# A nanobody against a YokE-like PH domain-containing protein

## The starting interface

The starting design is a 124-residue nanobody whose three binding loops, CDR1 to CDR3, lie across several strands and an adjoining loop of a YokE-like PH domain-containing protein from Nocardia.

Target sequence: MDEFRRFADLTKSGGPYAGTAPSDVVYALAALAGGNDIEASHVWYTSEGRETTWVGLWLVPAGLIYVTAAYNEPNWTGTRESNAGRRRPSIFLSWYRRTADIKAIGINSIDGGSDPAGKQLVLHGEAVLELEGKPRQLTVKFGDAGSGASELLTKLRDRL

Starting design: EVQLVESGGGLVQPGGSLRLSCAASGFRLSISLMSWVRQAPGKGLEWIGRILPGDYLDYNPSLESLVTISRDNSKNTLYLQMNSLRAEDTATYYCARAERASNSDDYFKYMDVWGQGTTVTVSS

Modelled complex:
Amino acid sequence: MDEFRRFADLTKSGGPYAGTAPSDVVYALAALAGGNDIEASHVWYTSEGRETTWVGLWLVPAGLIYVTAAYNEPNWTGTRESNAGRRRPSIFLSWYRRTADIKAIGINSIDGGSDPAGKQLVLHGEAVLELEGKPRQLTVKFGDAGSGASELLTKLRDRL
Amino acid sequence: EVQLVESGGGLVQPGGSLRLSCAASGFRLSISLMSWVRQAPGKGLEWIGRILPGDYLDYNPSLESLVTISRDNSKNTLYLQMNSLRAEDTATYYCARAERASNSDDYFKYMDVWGQGTTVTVSS
């Protein structure tokens, strides 16, 4: 349970929706991490109608982990699963890619300003990771409050 | 009732561009795995690419520079943008839903719903 809780905590949504991911996402993260420390996380979910989609990105020392899981259940979180029992995702995809397989980080759109103290730039935008293999591109929106995307992109860039 | 209807095909000149649409009903594209597939006259099926929940995109490498897949979840509609078209792009274009994701090269394995197709002819 301590190991499950550790990985579940790394699936905490960074958006306005509170929660950690259902067990399929937690187990996939654990399996793909392979004993490596998770150095950055960017996780969110959306719930539309009676459906929920989880998406997560995690950085480990030499790689990037991606998981998506879609459920035919509204607001399907780890807490809901704990109370209601496990549900199979309708769509599930996960992979590990070495950072060596990431060719470039591009910016599709950018906006910015200064922090209130005027000392640092505050940036918002959309980045594109160019990868060798499949997928060849992965889009990451960054700059939203509570989101892990900016930290993940910074740490990823430092490893290319 | 689950249905996919492609549209936007027609005659286009070499070098031209075309956007195909795929209207879905009876299910939501936002949580579905959707593919575009084409079939040239007298040829087998060729997988073009797919979009997963969370807008994860995956393309046939030989077509990636030619095409862009997108969707509008508010209209429940999938799109295929094609650019710099050549005669060899003449085909019937289909959208298809997959029941689950395949991690293998068998892109067609779990496709459970197909549209009727829309024909694109690239000709002078």

Residues are numbered sequentially along each chain, without an antibody numbering scheme. All structures are models, and the binding effects estimated from them have not been tested experimentally.

In CDR1, R28 forms salt bridges with target E48 and E51, S30 hydrogen-bonds to E48, and I31 and L33 add nonpolar contact. CDR2 lays L52, P53 and Y56 over a largely hydrophobic patch that includes target Y66, I91, L93 and W95, while A101 of CDR3 also reaches L93. In the target's basic loop, K134 meets binder D58 and Y107, and R136 pairs with framework residue E64.

## The target's strands and their charged borders

Step 1 combines E99->I and A101->V in CDR3, and predicted affinity decreases. E99 only grazes target S90 and I91, while A101 rests against L93. The variant cannot be placed reliably, so its contacts are unknown. Branched side chains may crowd this surface despite suiting its chemistry.

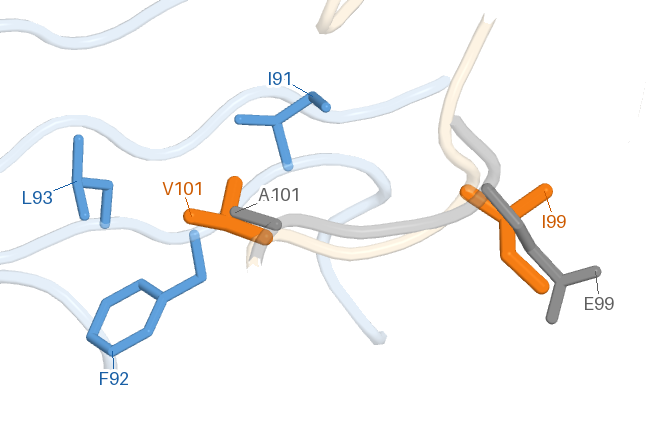
Binder E99->I and A101->V beside target I91, F92 and L93, with old side chains gray, new ones orange and target residues blue. Dashes in these pictures mark polar contacts in a single prediction; some don't hold up in repeat predictions, and the text doesn't count them.

Step 2, G54->D in CDR2 with R100->H in CDR3, is disfavored by the calculation. G54 lies at the fringe of target T53 and V55, and R100 at that of S90 and I91. Such light contacts explain little, and no dependable model of the new complex emerges. Glycine may matter for the shape of its loop.

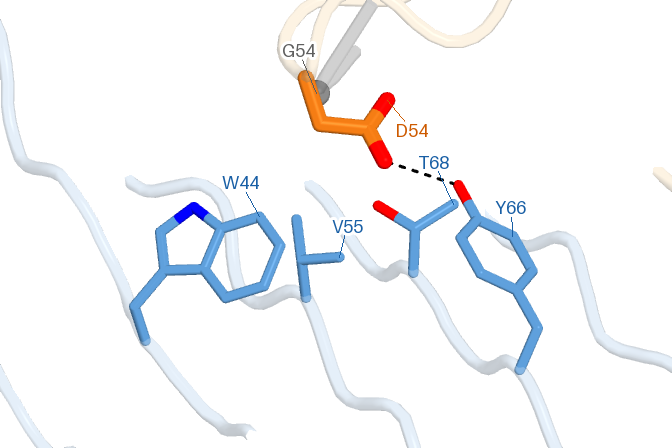
Binder G54->D near target W44, V55, Y66 and T68.

In step 3, L33->I in CDR1 and E99->N in CDR3 give a predicted loss. Both original residues reach target I91, L33 more substantially. The variant's placement is uncertain, but moving the branch point at position 33 or removing the charge at 99 could disturb the fit there.

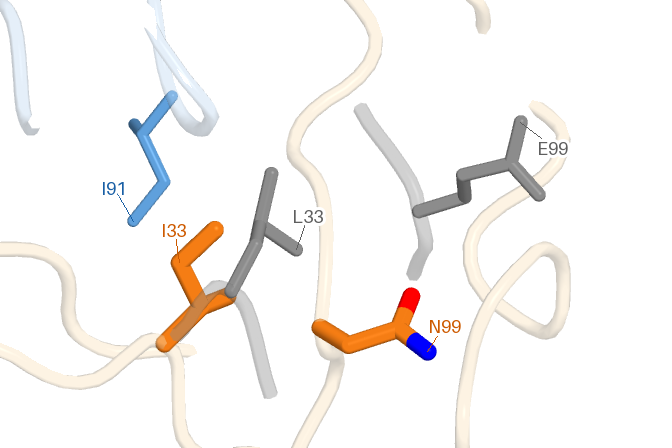
Binder L33->I and E99->N around target I91.

Step 4 changes CDR1 through S30->R and I31->V, and the variant is predicted to bind more weakly. Originally S30 hydrogen-bonds to target E48, and I31 lies against target E51 and A70. Arginine might seem suited to these acidic neighbors, yet no convincing binding geometry results. Its bulk or valine's shorter reach could be responsible.

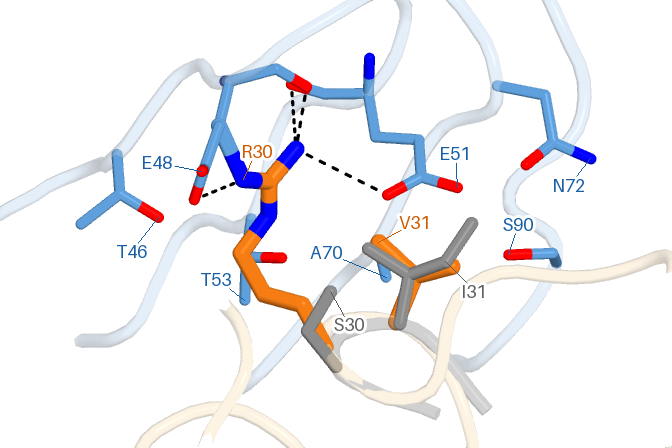
Binder S30->R and I31->V among target T46, E48, E51, T53 and A70.

Step 5 pairs P53->L with D58->R in CDR2 and is computed to be unfavorable. P53 sits among target T53, A70 and I91, with a backbone hydrogen bond to T68, while D58 adjoins target K134. Lost loop rigidity and repulsion between positive charges are both plausible causes, and there is no trustworthy structure to distinguish them.

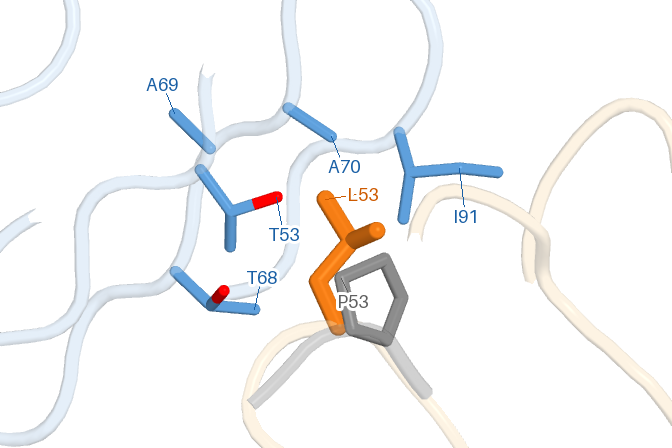
Binder P53->L, laid onto the earlier design's pose, with target T53, T68, A70 and I91.

With I31->Y in CDR1 and A101->I in CDR3, step 6 lowers predicted affinity. Both mutations enlarge residues already touching the target, I31 at E51 and A70, and A101 at L93. The variant finds no well-defined position, perhaps because one or both sites lack spare room.

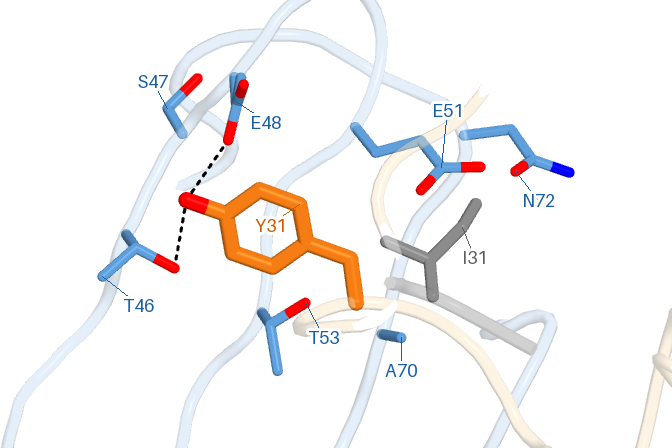
Binder I31->Y beside target T46, E48, E51, T53 and A70.

Step 7 introduces R28->K in CDR1 and Y56->W in CDR2, a combination the calculation disfavors. R28 bridges target E48 and E51, while Y56 contacts target Y66, L93, W95 and P135 and hydrogen-bonds to W95. The new contacts are unresolved. Keeping positive charge and aromatic character may be insufficient when the shapes change.

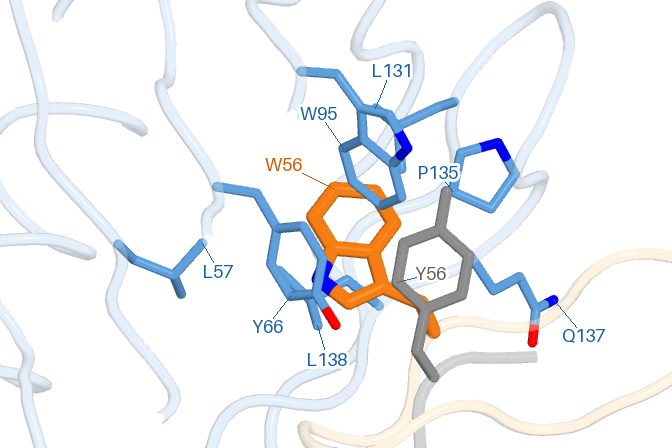
Binder Y56->W among target Y66, W95, P135 and L138.

In step 8, S30->K in CDR1 and G54->N in CDR2 bring a predicted loss. They remove the hydroxyl bonded to target E48 and add a side chain near target T53 and V55, leaving the binding mode in doubt. As in steps 2 and 4, small residues may be preferred, though neither position is tested alone.

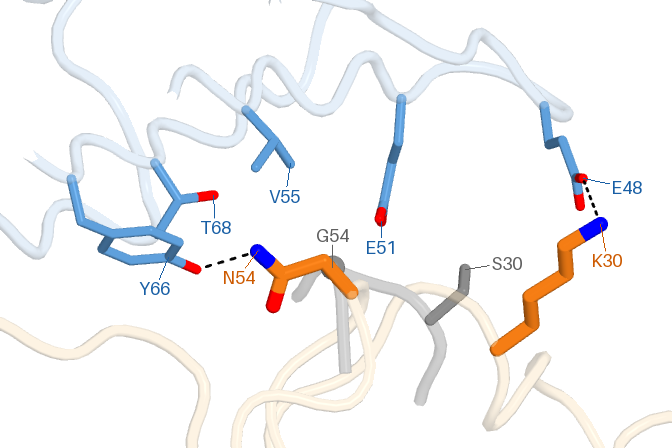
Binder S30->K and G54->N with target E48, E51, V55, Y66 and T68.

Step 9 joins I31->V in CDR1 to Y107->D in CDR3, and binding is predicted to weaken. I31 contacts target E51 and A70, and Y107 both lies along target K134 and hydrogen-bonds to it. Aspartate could attract that lysine but lacks tyrosine's reach. With no reliable model of the variant, either mutation could account for the result.

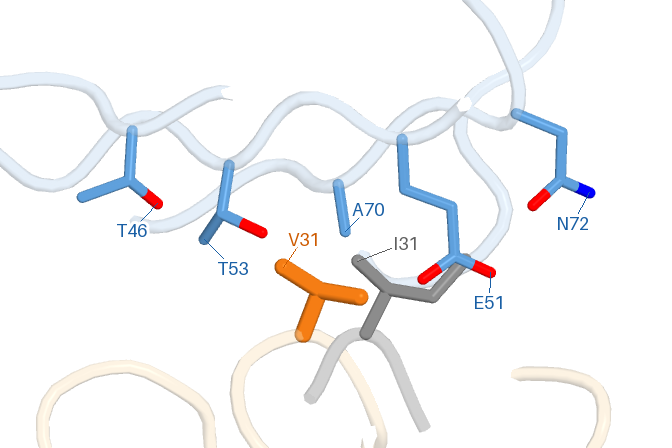
Binder I31->V near target T46, E51, T53, A70 and N72.

Step 10 makes the single CDR1 mutation L33->A, which is computed to be unfavorable. Leucine covers target I91, which a methyl group probably cannot do, although the variant's orientation is uncertain. The starting nanobody remains the best design so far.

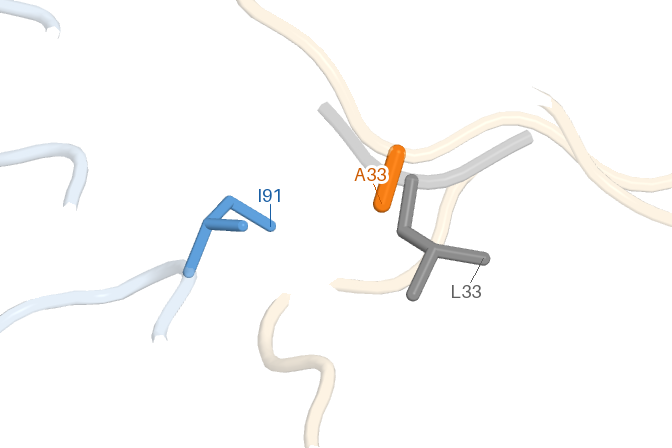
Binder L33->A opposite target I91.

## CDR2, the hydrophobic patch and the basic loop

Step 11 makes L52->W in CDR2, and predicted affinity increases. Leucine contacts target L93, whereas tryptophan spans I91 and L93, plausibly burying more nonpolar surface. The nanobody also shifts. Binder P53 moves its backbone hydrogen bond from target T68 to Y66 and leaves A70, and binder R28 no longer lies against target E51. Binder I31 and D55 gain contacts with target T53 and T139, respectively. The benefit may therefore extend beyond the ring itself, and W52 is carried forward.

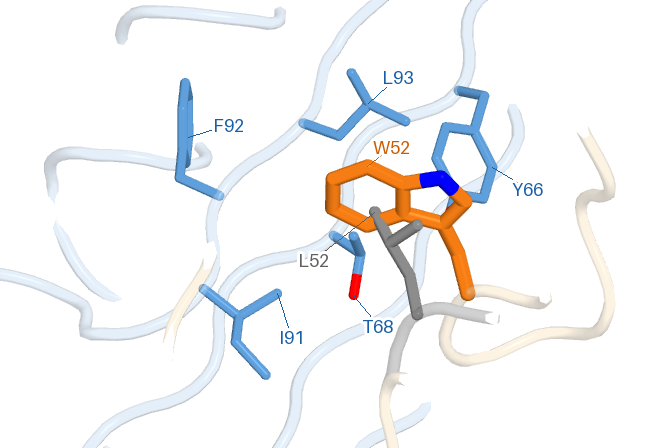
Binder L52->W over target Y66, T68, I91, F92 and L93.

The CDR2 charge reversal D58->K in step 12 produces a large predicted loss. In the best design so far, D58 makes only marginal contact with target R136, yet the lysine variant has no credible bound arrangement. Charges act beyond touching distance, so repulsion from the basic loop is a reasonable inference, consistent with D58->R in step 5. The mutation is dropped.

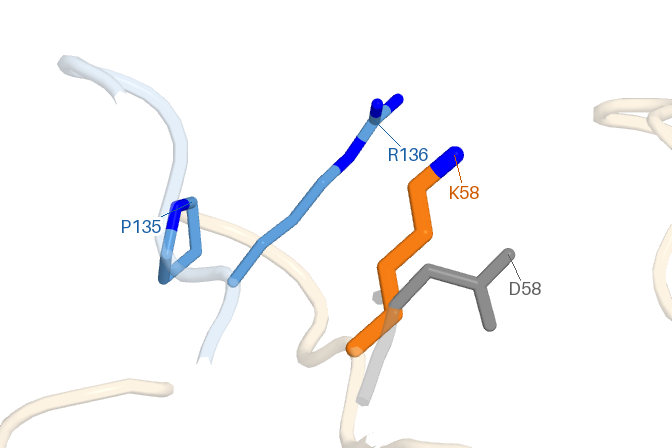
Binder D58->K next to target P135 and R136.

Step 13 combines D58->E and Y59->V in CDR2 and is favored by the calculation. The longer glutamate reaches target R136 and forms a salt bridge. At position 59, tyrosine's contact with target P135 gives way to a hydrogen bond between the two backbones, and binder N103 gains contact with target L93. Either mutation could supply the improvement, and both are retained alongside W52.

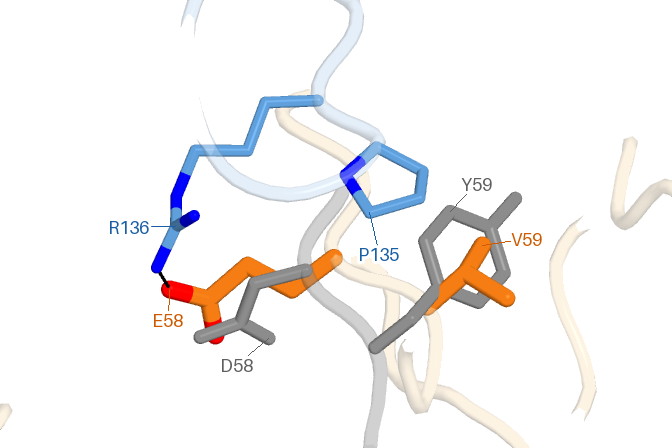
Binder D58->E and Y59->V along target P135 and R136.

In step 14, the CDR2 variant carrying Y56->P and V59->L is predicted to bind more tightly. Beforehand, Y56 contacts target Y66, L93, W95, L131 and R136 and hydrogen-bonds to R97 and R136. Proline gives up those hydrogen bonds and nestles among target Y66, W95, P135 and L138. Its compact ring suits aromatic neighbors and may also steady the loop.

L59 lacks valine's backbone bond to target P135 and only brushes R136. Elsewhere, binder E58 gains contact with target K134, and binder P53 loses contact with target T68. This step cannot separate the two mutations, and both enter the best design so far.

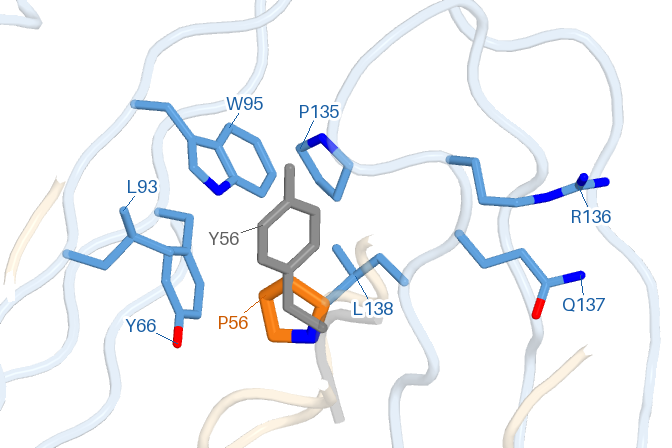
Binder Y56->P among target Y66, L93, W95, P135, R136 and L138.

Step 15 restores the original CDR2 tyrosine through L59->Y, and predicted affinity decreases. Tyrosine makes fuller contact with target R136 than leucine does, but other contacts rearrange. Binder W52 trades target I91 for Y66 and W95, and binder L33 gains target L93. Meanwhile binder P56 loses target W95, and binder D55 loses target T139. The larger ring may improve its own contact at the expense of the loop's seating. L59 stays.

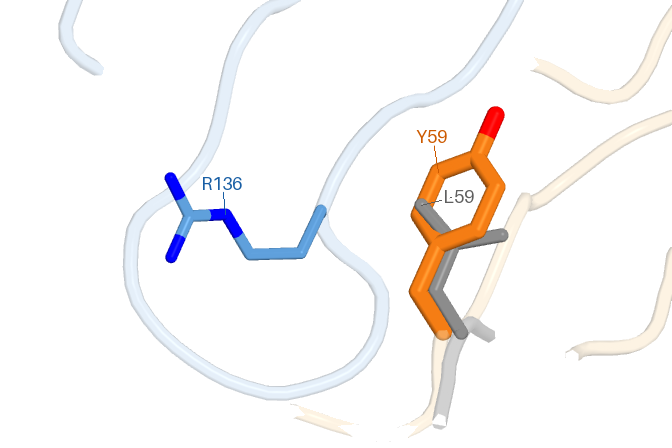
Binder L59->Y beside target R136.

Step 16 returns two CDR2 positions to their starting residues, W52->L and E58->D, for a predicted gain. L52 contacts target Y66 and L93, where tryptophan covers I91 and L93. D58 keeps glutamate's contact with target K134 but not with P135. Binder L33, P53 and A101 regain target I91, T68 and L93, respectively, while binder D55 leaves target T139.

The contrast with steps 11 and 13 suggests that context matters: with P56 and L59 present, smaller side chains may let neighboring residues settle onto the strands. Neither reversion is tested alone, and both are kept.

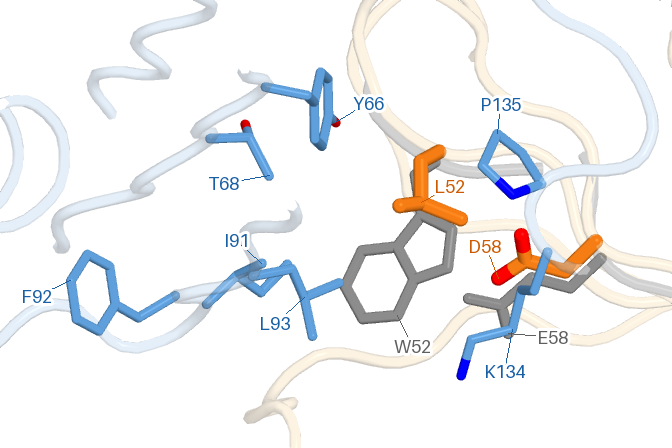
Binder W52->L and E58->D with target Y66, T68, I91, L93, K134 and P135.

Step 17 applies P56->Y in CDR2, which the calculation strongly disfavors. Proline's fit among target Y66, W95, P135 and L138 is removed, and the nanobody can no longer be positioned with confidence. This single mutation isolates the value of proline in this background. Since tyrosine is accommodated in earlier designs, the cause may involve loop conformation as well as size. P56 is retained.

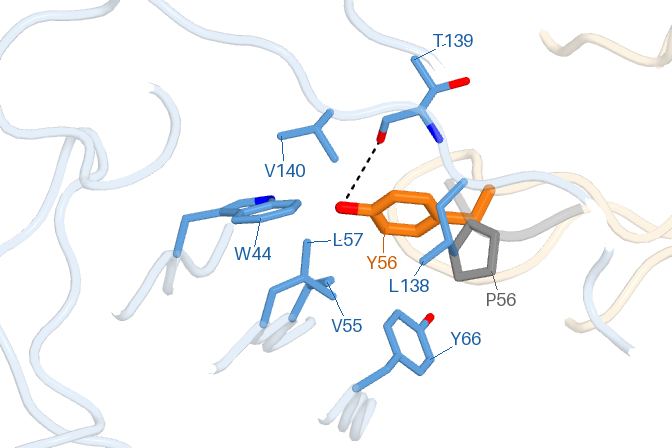
Binder P56->Y near target W44, V55, Y66, L138 and T139.

## The interface as a whole

The best design overall comes from step 16. It differs from the start only by Y56->P and Y59->L, yet it is predicted to bind far more tightly, and its interface is modeled with confidence.

Final design: EVQLVESGGGLVQPGGSLRLSCAASGFRLSISLMSWVRQAPGKGLEWIGRILPGDPLDLNPSLESLVTISRDNSKNTLYLQMNSLRAEDTATYYCARAERASNSDDYFKYMDVWGQGTTVTVSS

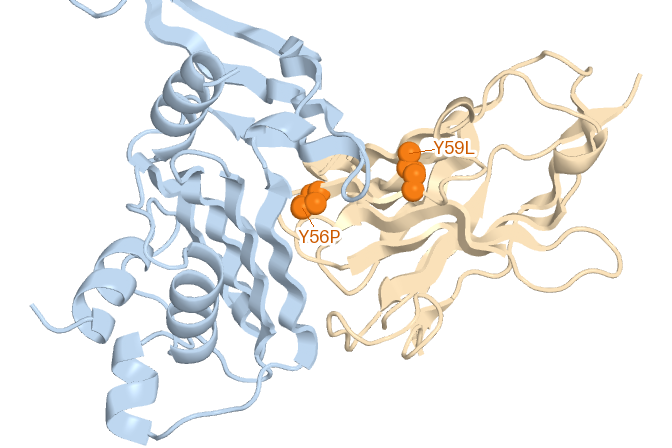
The whole final complex, with the target pale blue, the binder pale orange and the side chains introduced by Y56->P and Y59->L as orange spheres.

The predictions favor a binder centered on a compact, largely nonpolar CDR2. The clearest preference is for proline at 56, against target Y66, W95, P135 and L138. In its company, leucine at 59 is favored over tyrosine beside target R136. Position 52 suits a hydrophobic residue over target L93, with the preferred size apparently depending on the rest of the loop. In CDR1, leucine at 33 is favored over alanine at target I91.

Backbone hydrogen bonds support this core in the model, linking binder P53 to target Y66, binder L57 to target R136 and Q137, and binder A101 to target S90 and F92. At the edges, binder R28 forms a salt bridge with target E48, and binder D58 and Y107 meet target K134.

The calculations argue against positive charge at binder position 58 and against restoring tyrosine at 56. More tentatively, because the evidence comes from paired mutations, they disfavor enlarging binder S30, G54 or A101 and resizing I31. Overall, they favor close-fitting nonpolar side chains over the strands and an acidic residue facing the basic loop.